The target was 6-phosphogluconolactonase from Pseudomonadota.

Target sequence: MKPVRGELVVVPDAKAFAEYGARLFAEEAAAARGRFVAGLAGGSTPRALYERLAAAPWRDSIDWTRIDLVLGDERFVAPDDDKSNVRMIRDALTAHLPAAPRLHQVPFDGMTVDQAAAAYQQDLAEVHGAATLDPSRPFFDLCLLGMGDDGHTASLLPGQDDLLGERQRWVIPVTKGRPEARVTLTYPILESARVVVFLVSGAGKRDMLDRVLSGSDRDVPAARLRPVGRLIWLADRDAAGRWAD

Starting nanobody, numbered sequentially along the chain: QVQLQESGGGLVQAGGSLRLSCTTSGRTRSIQALSWFRQAPGEEREFVGAIYTYFGSTYYADSVKGRFTISRDNAKNTFYLQMNSLKTEDTAVYYCAAAVMFIEEFPEENFNYWGQGTQVTVSS

Folding the sequences together gives this model.
Amino acid sequence: MKPVRGELVVVPDAKAFAEYGARLFAEEAAAARGRFVAGLAGGSTPRALYERLAAAPWRDSIDWTRIDLVLGDERFVAPDDDKSNVRMIRDALTAHLPAAPRLHQVPFDGMTVDQAAAAYQQDLAEVHGAATLDPSRPFFDLCLLGMGDDGHTASLLPGQDDLLGERQRWVIPVTKGRPEARVTLTYPILESARVVVFLVSGAGKRDMLDRVLSGSDRDVPAARLRPVGRLIWLADRDAAGRWAD
Amino acid sequence: QVQLQESGGGLVQAGGSLRLSCTTSGRTRSIQALSWFRQAPGEEREFVGAIYTYFGSTYYADSVKGRFTISRDNAKNTFYLQMNSLKTEDTAVYYCAAAVMFIEEFPEENFNYWGQGTQVTVSS
């Protein structure tokens, strides 16, 4: 079987999952000629990948001074809050590195979530060096995304047509459907990537991943993503189910 | 399915060289690693070397390091084992194998598809 879109990579367990992700990050960063712009996701699956990156040999093989780290989404909470994606990324990755990458956190202090989304878009336009996206010069070299058991990615939530239909802004607030407000990247910027990797682990993701890979569900947020570059589904055996040969 | 076919085996004198080929067909895009194994008469099948298809990294058994080299020609769906400085103990049936999962270790049970084998005989 092959997925209706993208490439499927199946790993046998959590250790191999983190190893593949870390190797991919390191090799794509080494291949880049200038700065390397990476998108990072929250959650327990990416955390293990970040911890693996922060350890030998990958930690030592990467020139972290060339790296820009960008969040795919963020809870609108203080950056030291237990729920913050940037806190998790600092704790799992950047606190352990021999040199600091540019970690572009979502602004919080003294602003509304609408103001934070607008400010983050300005920050990302500065990272990109332009206020517009060009398929021949993608924003991301590598964009790591999760997929929920409901098919959401970043904070692009199923059934919210205003989120899923946004095609002008790069960054928008999310104020419905979760306990905290969120700031999320949108399809235009997430699709502006040389490589997108969906990080999908555990048996709880099996049914949704099967529907996305088979094309039986084309409407969930993860299924709609059309990167300008490569699309990779990285899955452990439990998530892959019948797709693990 | 993935199908693999070895070729290039034969008789060679010690100190000589030989190049084996493995042609892959079918669902070749599912392959994450390609490997060579060998089996001498009365022995268990042993790992010779491997290559990751995406990353291009190669790995070799200690007994062949510096003498054997794996390479690929993606246009021909073929990978090779270049064997130099051959010794009589290299005499074996050589098999190519493919894994359709990313694997970190190369025991034979990690490989899903196998070729039929090709005989290499190294005479003194």

All structures and effects described here were computed, and none was measured in an experiment.

The first step put arginine in place of Val100 in the binder's CDR3. Basically, the change left predicted binding about where it was, and the starting design remained the incumbent. Valine had only grazed the target's Asp245, whereas arginine lay against it and hydrogen-bonded to its backbone. Meanwhile the binder's Arg27 lost its packing against target Met1, so gain and loss may have cancelled.

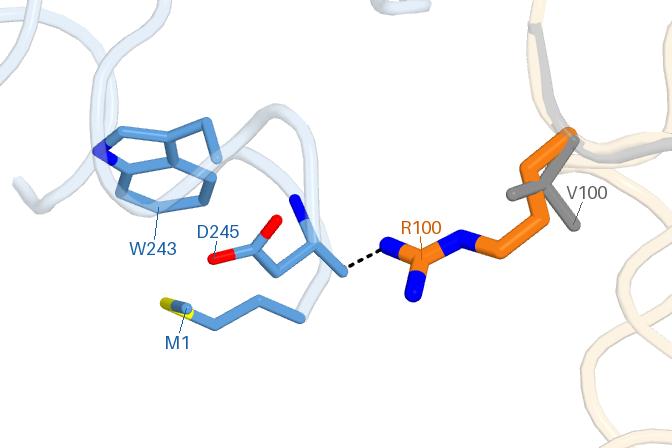
Arginine (orange) in place of Val100 (gray), with target Met1, Trp243 and Asp245 in blue. Only one of the repeated predictions is pictured each time, with dashes for its possible hydrogen bonds; the description keeps to bonds found in a majority of the models.

Carrying tryptophan in place of Tyr54 in CDR2, the binder was predicted to bind worse than the incumbent. The tyrosine had rested against target Leu24 and Arg230 and made hydrogen bonds to Glu28 and Arg230. The variant could not be placed reliably on the target, so crowding by the larger ring was only a guess.

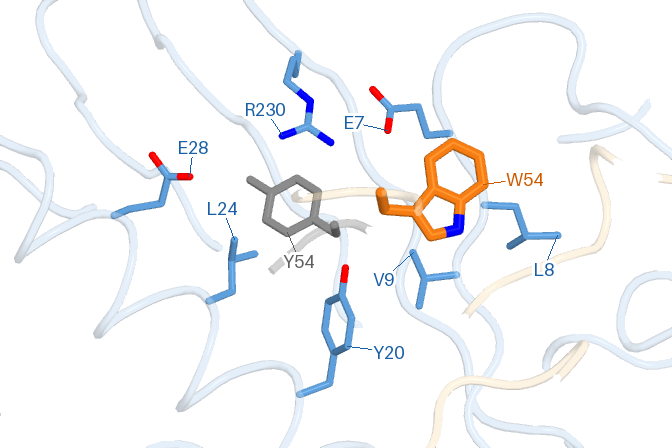
Tryptophan in place of Tyr54, with target Leu24, Glu28 and Arg230.

Built into the incumbent's CDR3, isoleucine in place of Met101 loosened modelled binding. Methionine had fitted against the target's Val10, Pro12 and Arg237, and no dependable pose emerged with isoleucine. Both are hydrophobic, so shape probably mattered: methionine is slender and flexible, while isoleucine branches next to the backbone.

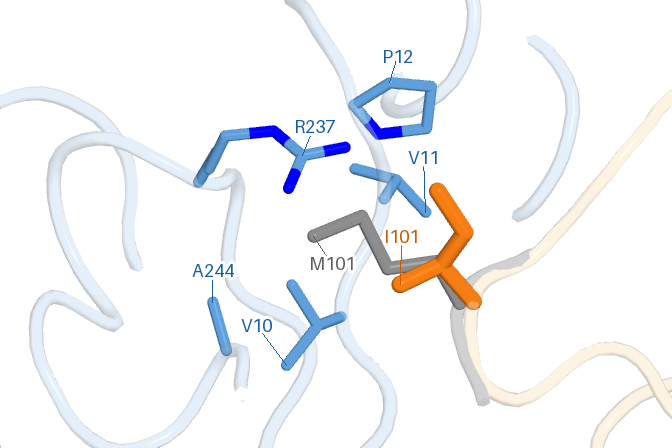
Isoleucine in place of Met101, near target Val10, Pro12 and Arg237.

With leucine in place of Glu104 in CDR3, the binder was predicted to grip the target far better, and this variant became the incumbent. Glutamate had formed a salt bridge with target Lys15, but it also pressed against the like-charged Glu19. Leucine lay across Lys15, Ala16 and Glu19 on that helix. Removing the repulsion, and covering the alanine and the aliphatic stems of its charged neighbours, apparently outweighed the lost salt bridge.

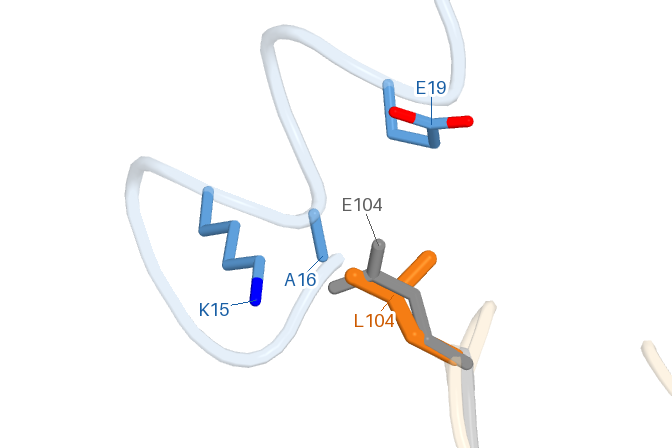
Leucine in place of Glu104, beside target Lys15, Ala16 and Glu19.

On the Leu104 background, tryptophan in place of Gln32 in CDR1 pushed computed binding sharply downward. Glutamine had only brushed Leu8 and Val9 on a target strand, and the variant had no trustworthy pose. Light contact need not mean spare room, and there may have been too little for an indole.

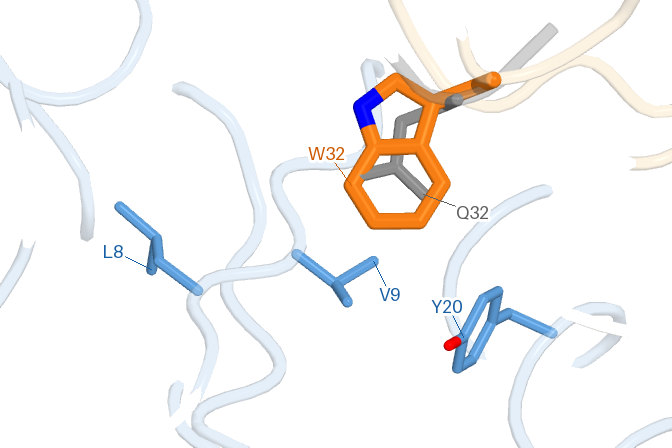
Tryptophan in place of Gln32, with target Leu8, Val9 and Tyr20.

Carrying tyrosine in place of Met101, the binder was expected to bind far worse than the incumbent. The ring kept methionine's contacts with target Val10 and Arg237, reached Ala244 and hydrogen-bonded to its backbone, but gave up Pro12. Taken with the isoleucine result, this suggested that the fit of a pliable, unbranched chain counted for more here than an added hydrogen bond.

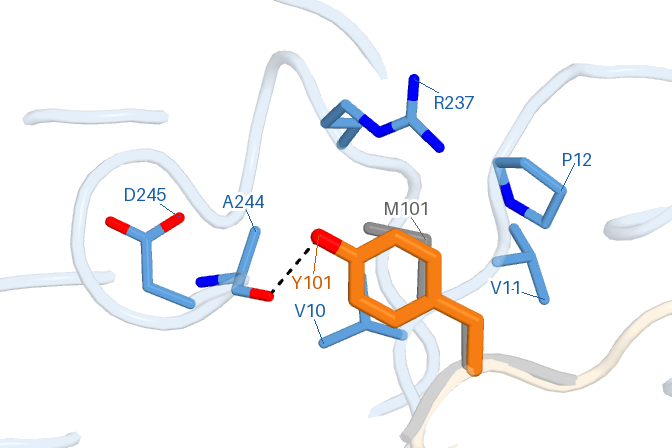
Tyrosine in place of Met101, with target Val10, Pro12, Arg237 and Ala244.

Introduced into CDR2, aspartate in place of Phe55 greatly weakened predicted binding. The phenyl ring had sat on a target helix, against Tyr20, Arg23, Leu24 and Glu27. The variant's position was uncertain, but aspartate would presumably leave that surface uncovered and bring a negative charge near Glu27.

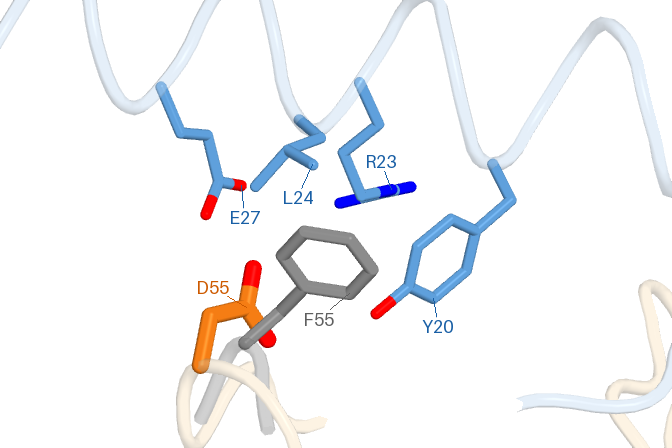
Aspartate in place of Phe55, laid onto the earlier design's pose, with target Tyr20, Arg23, Leu24 and Glu27.

With phenylalanine in place of Leu104, the binder's modelled grip was far worse. Leucine's seat on target Lys15, Ala16 and Glu19 gave way to no well-defined arrangement. Hydrophobicity alone was evidently insufficient, and a broad, rigid ring may have fitted this helical surface less well than leucine.

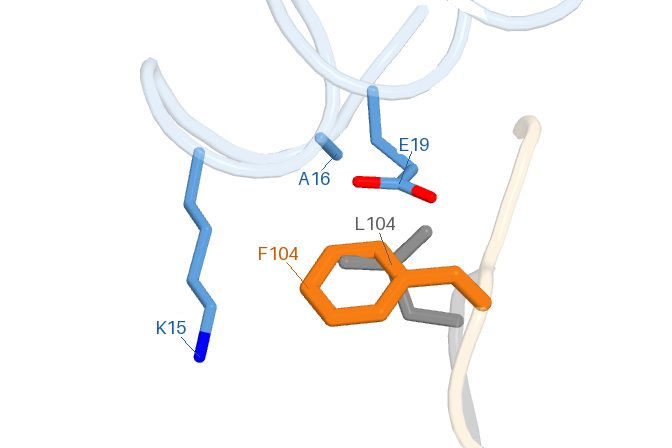
Phenylalanine in place of Leu104, beside target Lys15, Ala16 and Glu19.

The next step, phenylalanine in place of Tyr52 in CDR2, pushed predicted binding downward. Tyrosine had made glancing contact with target Arg23, and phenylalanine kept no consistent contact with the target. Only a hydroxyl had gone, and so faint an interaction did not readily explain the loss.

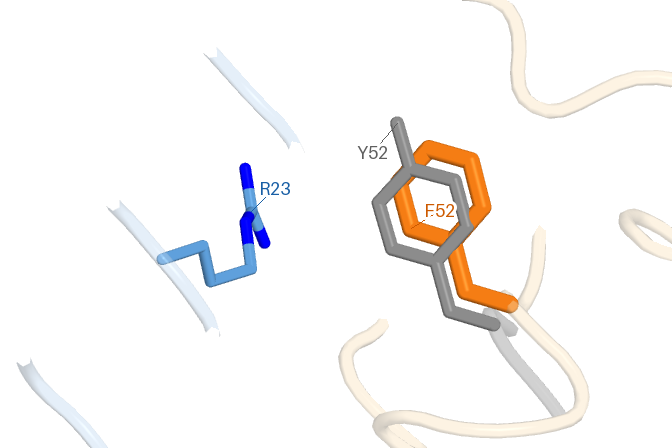
Phenylalanine in place of Tyr52, with target Arg23.

Carrying valine in place of Phe102 in CDR3, the binder was computed to bind far worse than the incumbent. Phe102 had hydrogen-bonded backbone to backbone with target Val10 while nestling against Val11, Glu19 and Tyr20. The valine variant gave no reliable pose. Valine could in principle make the same backbone bond, so the likelier loss was the ring, which spanned the target's strand and helix.

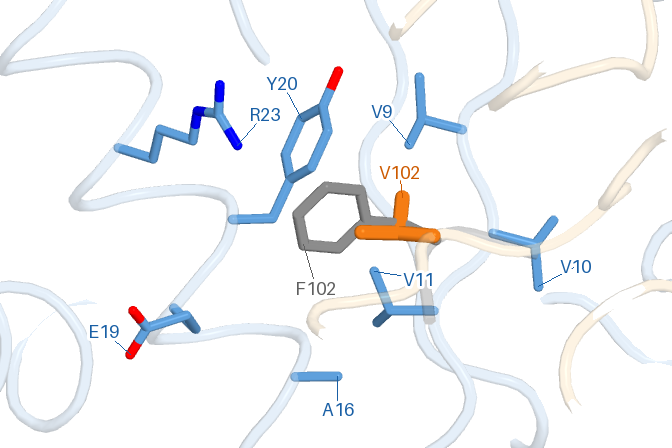
Valine in place of Phe102, with target Val10, Val11, Glu19 and Tyr20.

Engineered into the incumbent, histidine in place of Phe55 loosened predicted binding severely. No convincing arrangement replaced the phenyl ring's contacts with target Tyr20, Arg23, Leu24 and Glu27. Histidine is aromatic too, but it was probably too small and polar for this patch.

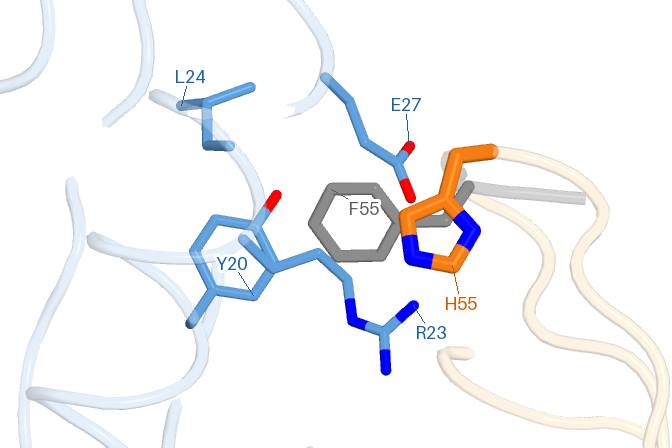
Histidine in place of Phe55, laid onto the earlier design's pose, with target Tyr20, Arg23, Leu24 and Glu27.

With glutamate in place of Tyr59 in CDR2, the binder was predicted to grip about the same, and the incumbent stayed. Tyrosine's hydrogen bond to target Arg23 disappeared, and glutamate formed no lasting contact despite its complementary charge. That bond therefore seemed to contribute little.

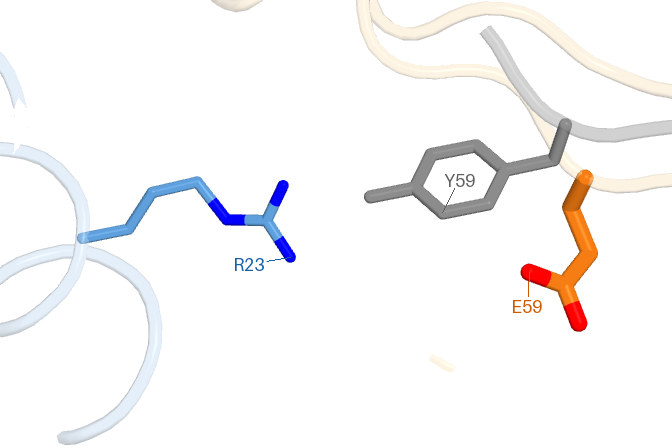
Glutamate in place of Tyr59, with target Arg23.

Leucine in place of the binder's Phe55 drove modelled binding steeply downward. This variant could not be confidently seated either, although leucine might have offered a nonpolar surface to target Tyr20 and Leu24. Together with aspartate and histidine, it implied that the site needed phenylalanine's size, flatness and nonpolar character in combination.

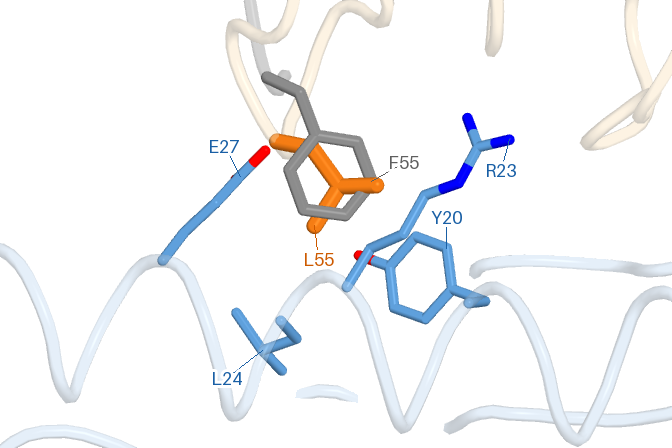
Leucine in place of Phe55, with target Tyr20, Arg23, Leu24 and Glu27.

Carrying tryptophan in place of Tyr54, this time alongside Leu104, the binder was again predicted to bind worse than the incumbent. Here the indole could be placed, lying against target Arg230 and Ile232. Tyrosine's contact with Leu24 and its hydrogen bonds to Glu28 and Arg230 were gone, consistent with a ring too bulky for the same spot.

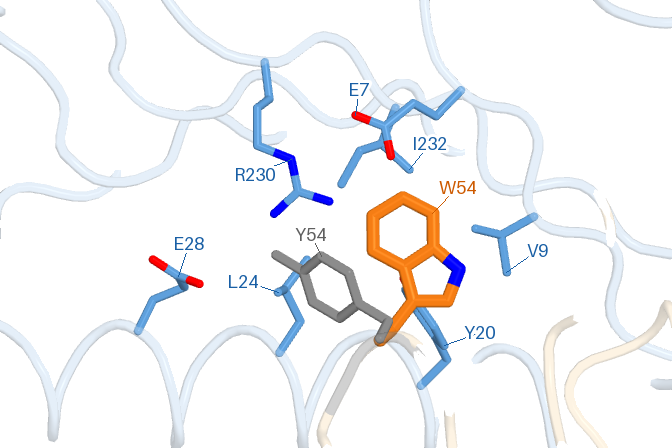
Tryptophan in place of Tyr54, with target Leu24, Glu28, Arg230 and Ile232.

Built into the incumbent, glycine in place of Tyr54 tightened predicted binding, and the change was carried forward with Leu104. Glycine held no steady contact with the target, surrendering tyrosine's interactions with Leu24, Glu28 and Arg230, so its own contacts did not explain the gain. Less bulk or a freer backbone may have let CDR2 seat the neighbouring Phe55 more comfortably, which would also fit the tryptophan results.

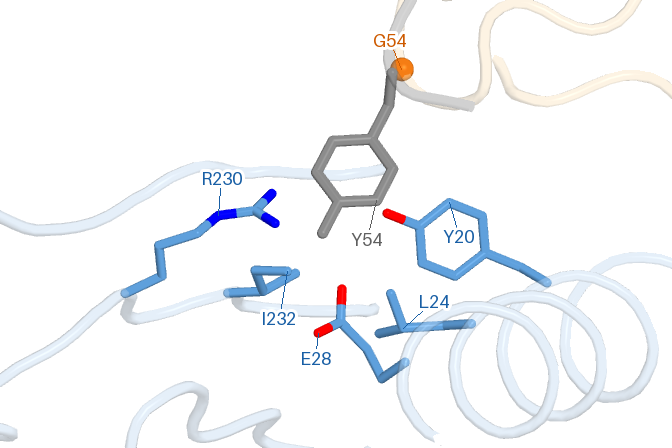
Glycine in place of Tyr54, with target Leu24, Glu28 and Arg230.

With valine in place of Arg27 in CDR1, the binder's computed grip was about the same as the new incumbent's, and arginine was retained. Arginine had hydrogen-bonded to the backbone of target Met1, which valine merely skimmed. A bond to a chain terminus, often a mobile region, was apparently worth little.

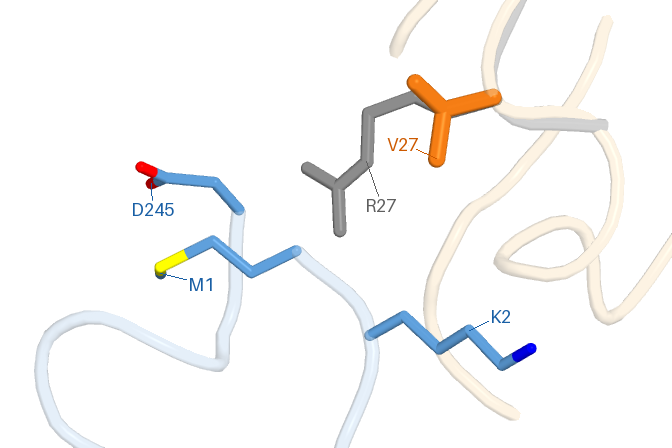
Valine in place of Arg27, with target Met1, Lys2 and Asp245.

The best design overall carried glycine in place of Tyr54 and leucine in place of Glu104. It was predicted to bind far better than the starting nanobody, with a confidently modelled interface.

Its sequence: QVQLQESGGGLVQAGGSLRLSCTTSGRTRSIQALSWFRQAPGEEREFVGAIYTGFGSTYYADSVKGRFTISRDNAKNTFYLQMNSLKTEDTAVYYCAAAVMFILEFPEENFNYWGQGTQVTVSS

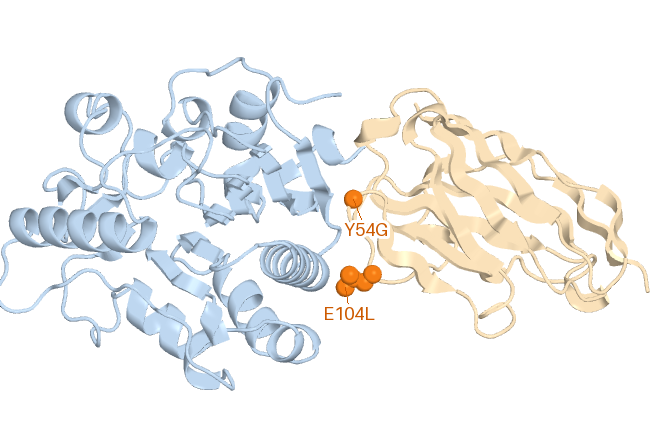
The whole final complex, with the target in pale blue, the binder in pale orange and the changes at positions 54 and 104 as orange spheres.

Overall, the predictions favored closely fitted nonpolar side chains from CDR2 and CDR3 against the strand and helix near the target's N-terminus. Binder position 55 called for phenylalanine over target Tyr20, Arg23, Leu24 and Glu27, and position 102 for phenylalanine against Val11, Glu19 and Tyr20, with its backbone bonded to Val10. Position 101 did best with flexible methionine against target Val10, Pro12 and Arg237, and position 104 with uncharged, medium-sized leucine over Lys15, Ala16 and Glu19. Elsewhere in the binder, glycine was preferred at 54 and tyrosine at 52, while side-chain hydrogen bonds from 27, 59 and 100 made little net difference.

The predictions disfavored acidic side chains near the target's Glu19 or Glu27, larger aromatic rings at binder positions 32, 54, 101 and 104, branching near the backbone at 101, and smaller substitutes for either phenylalanine.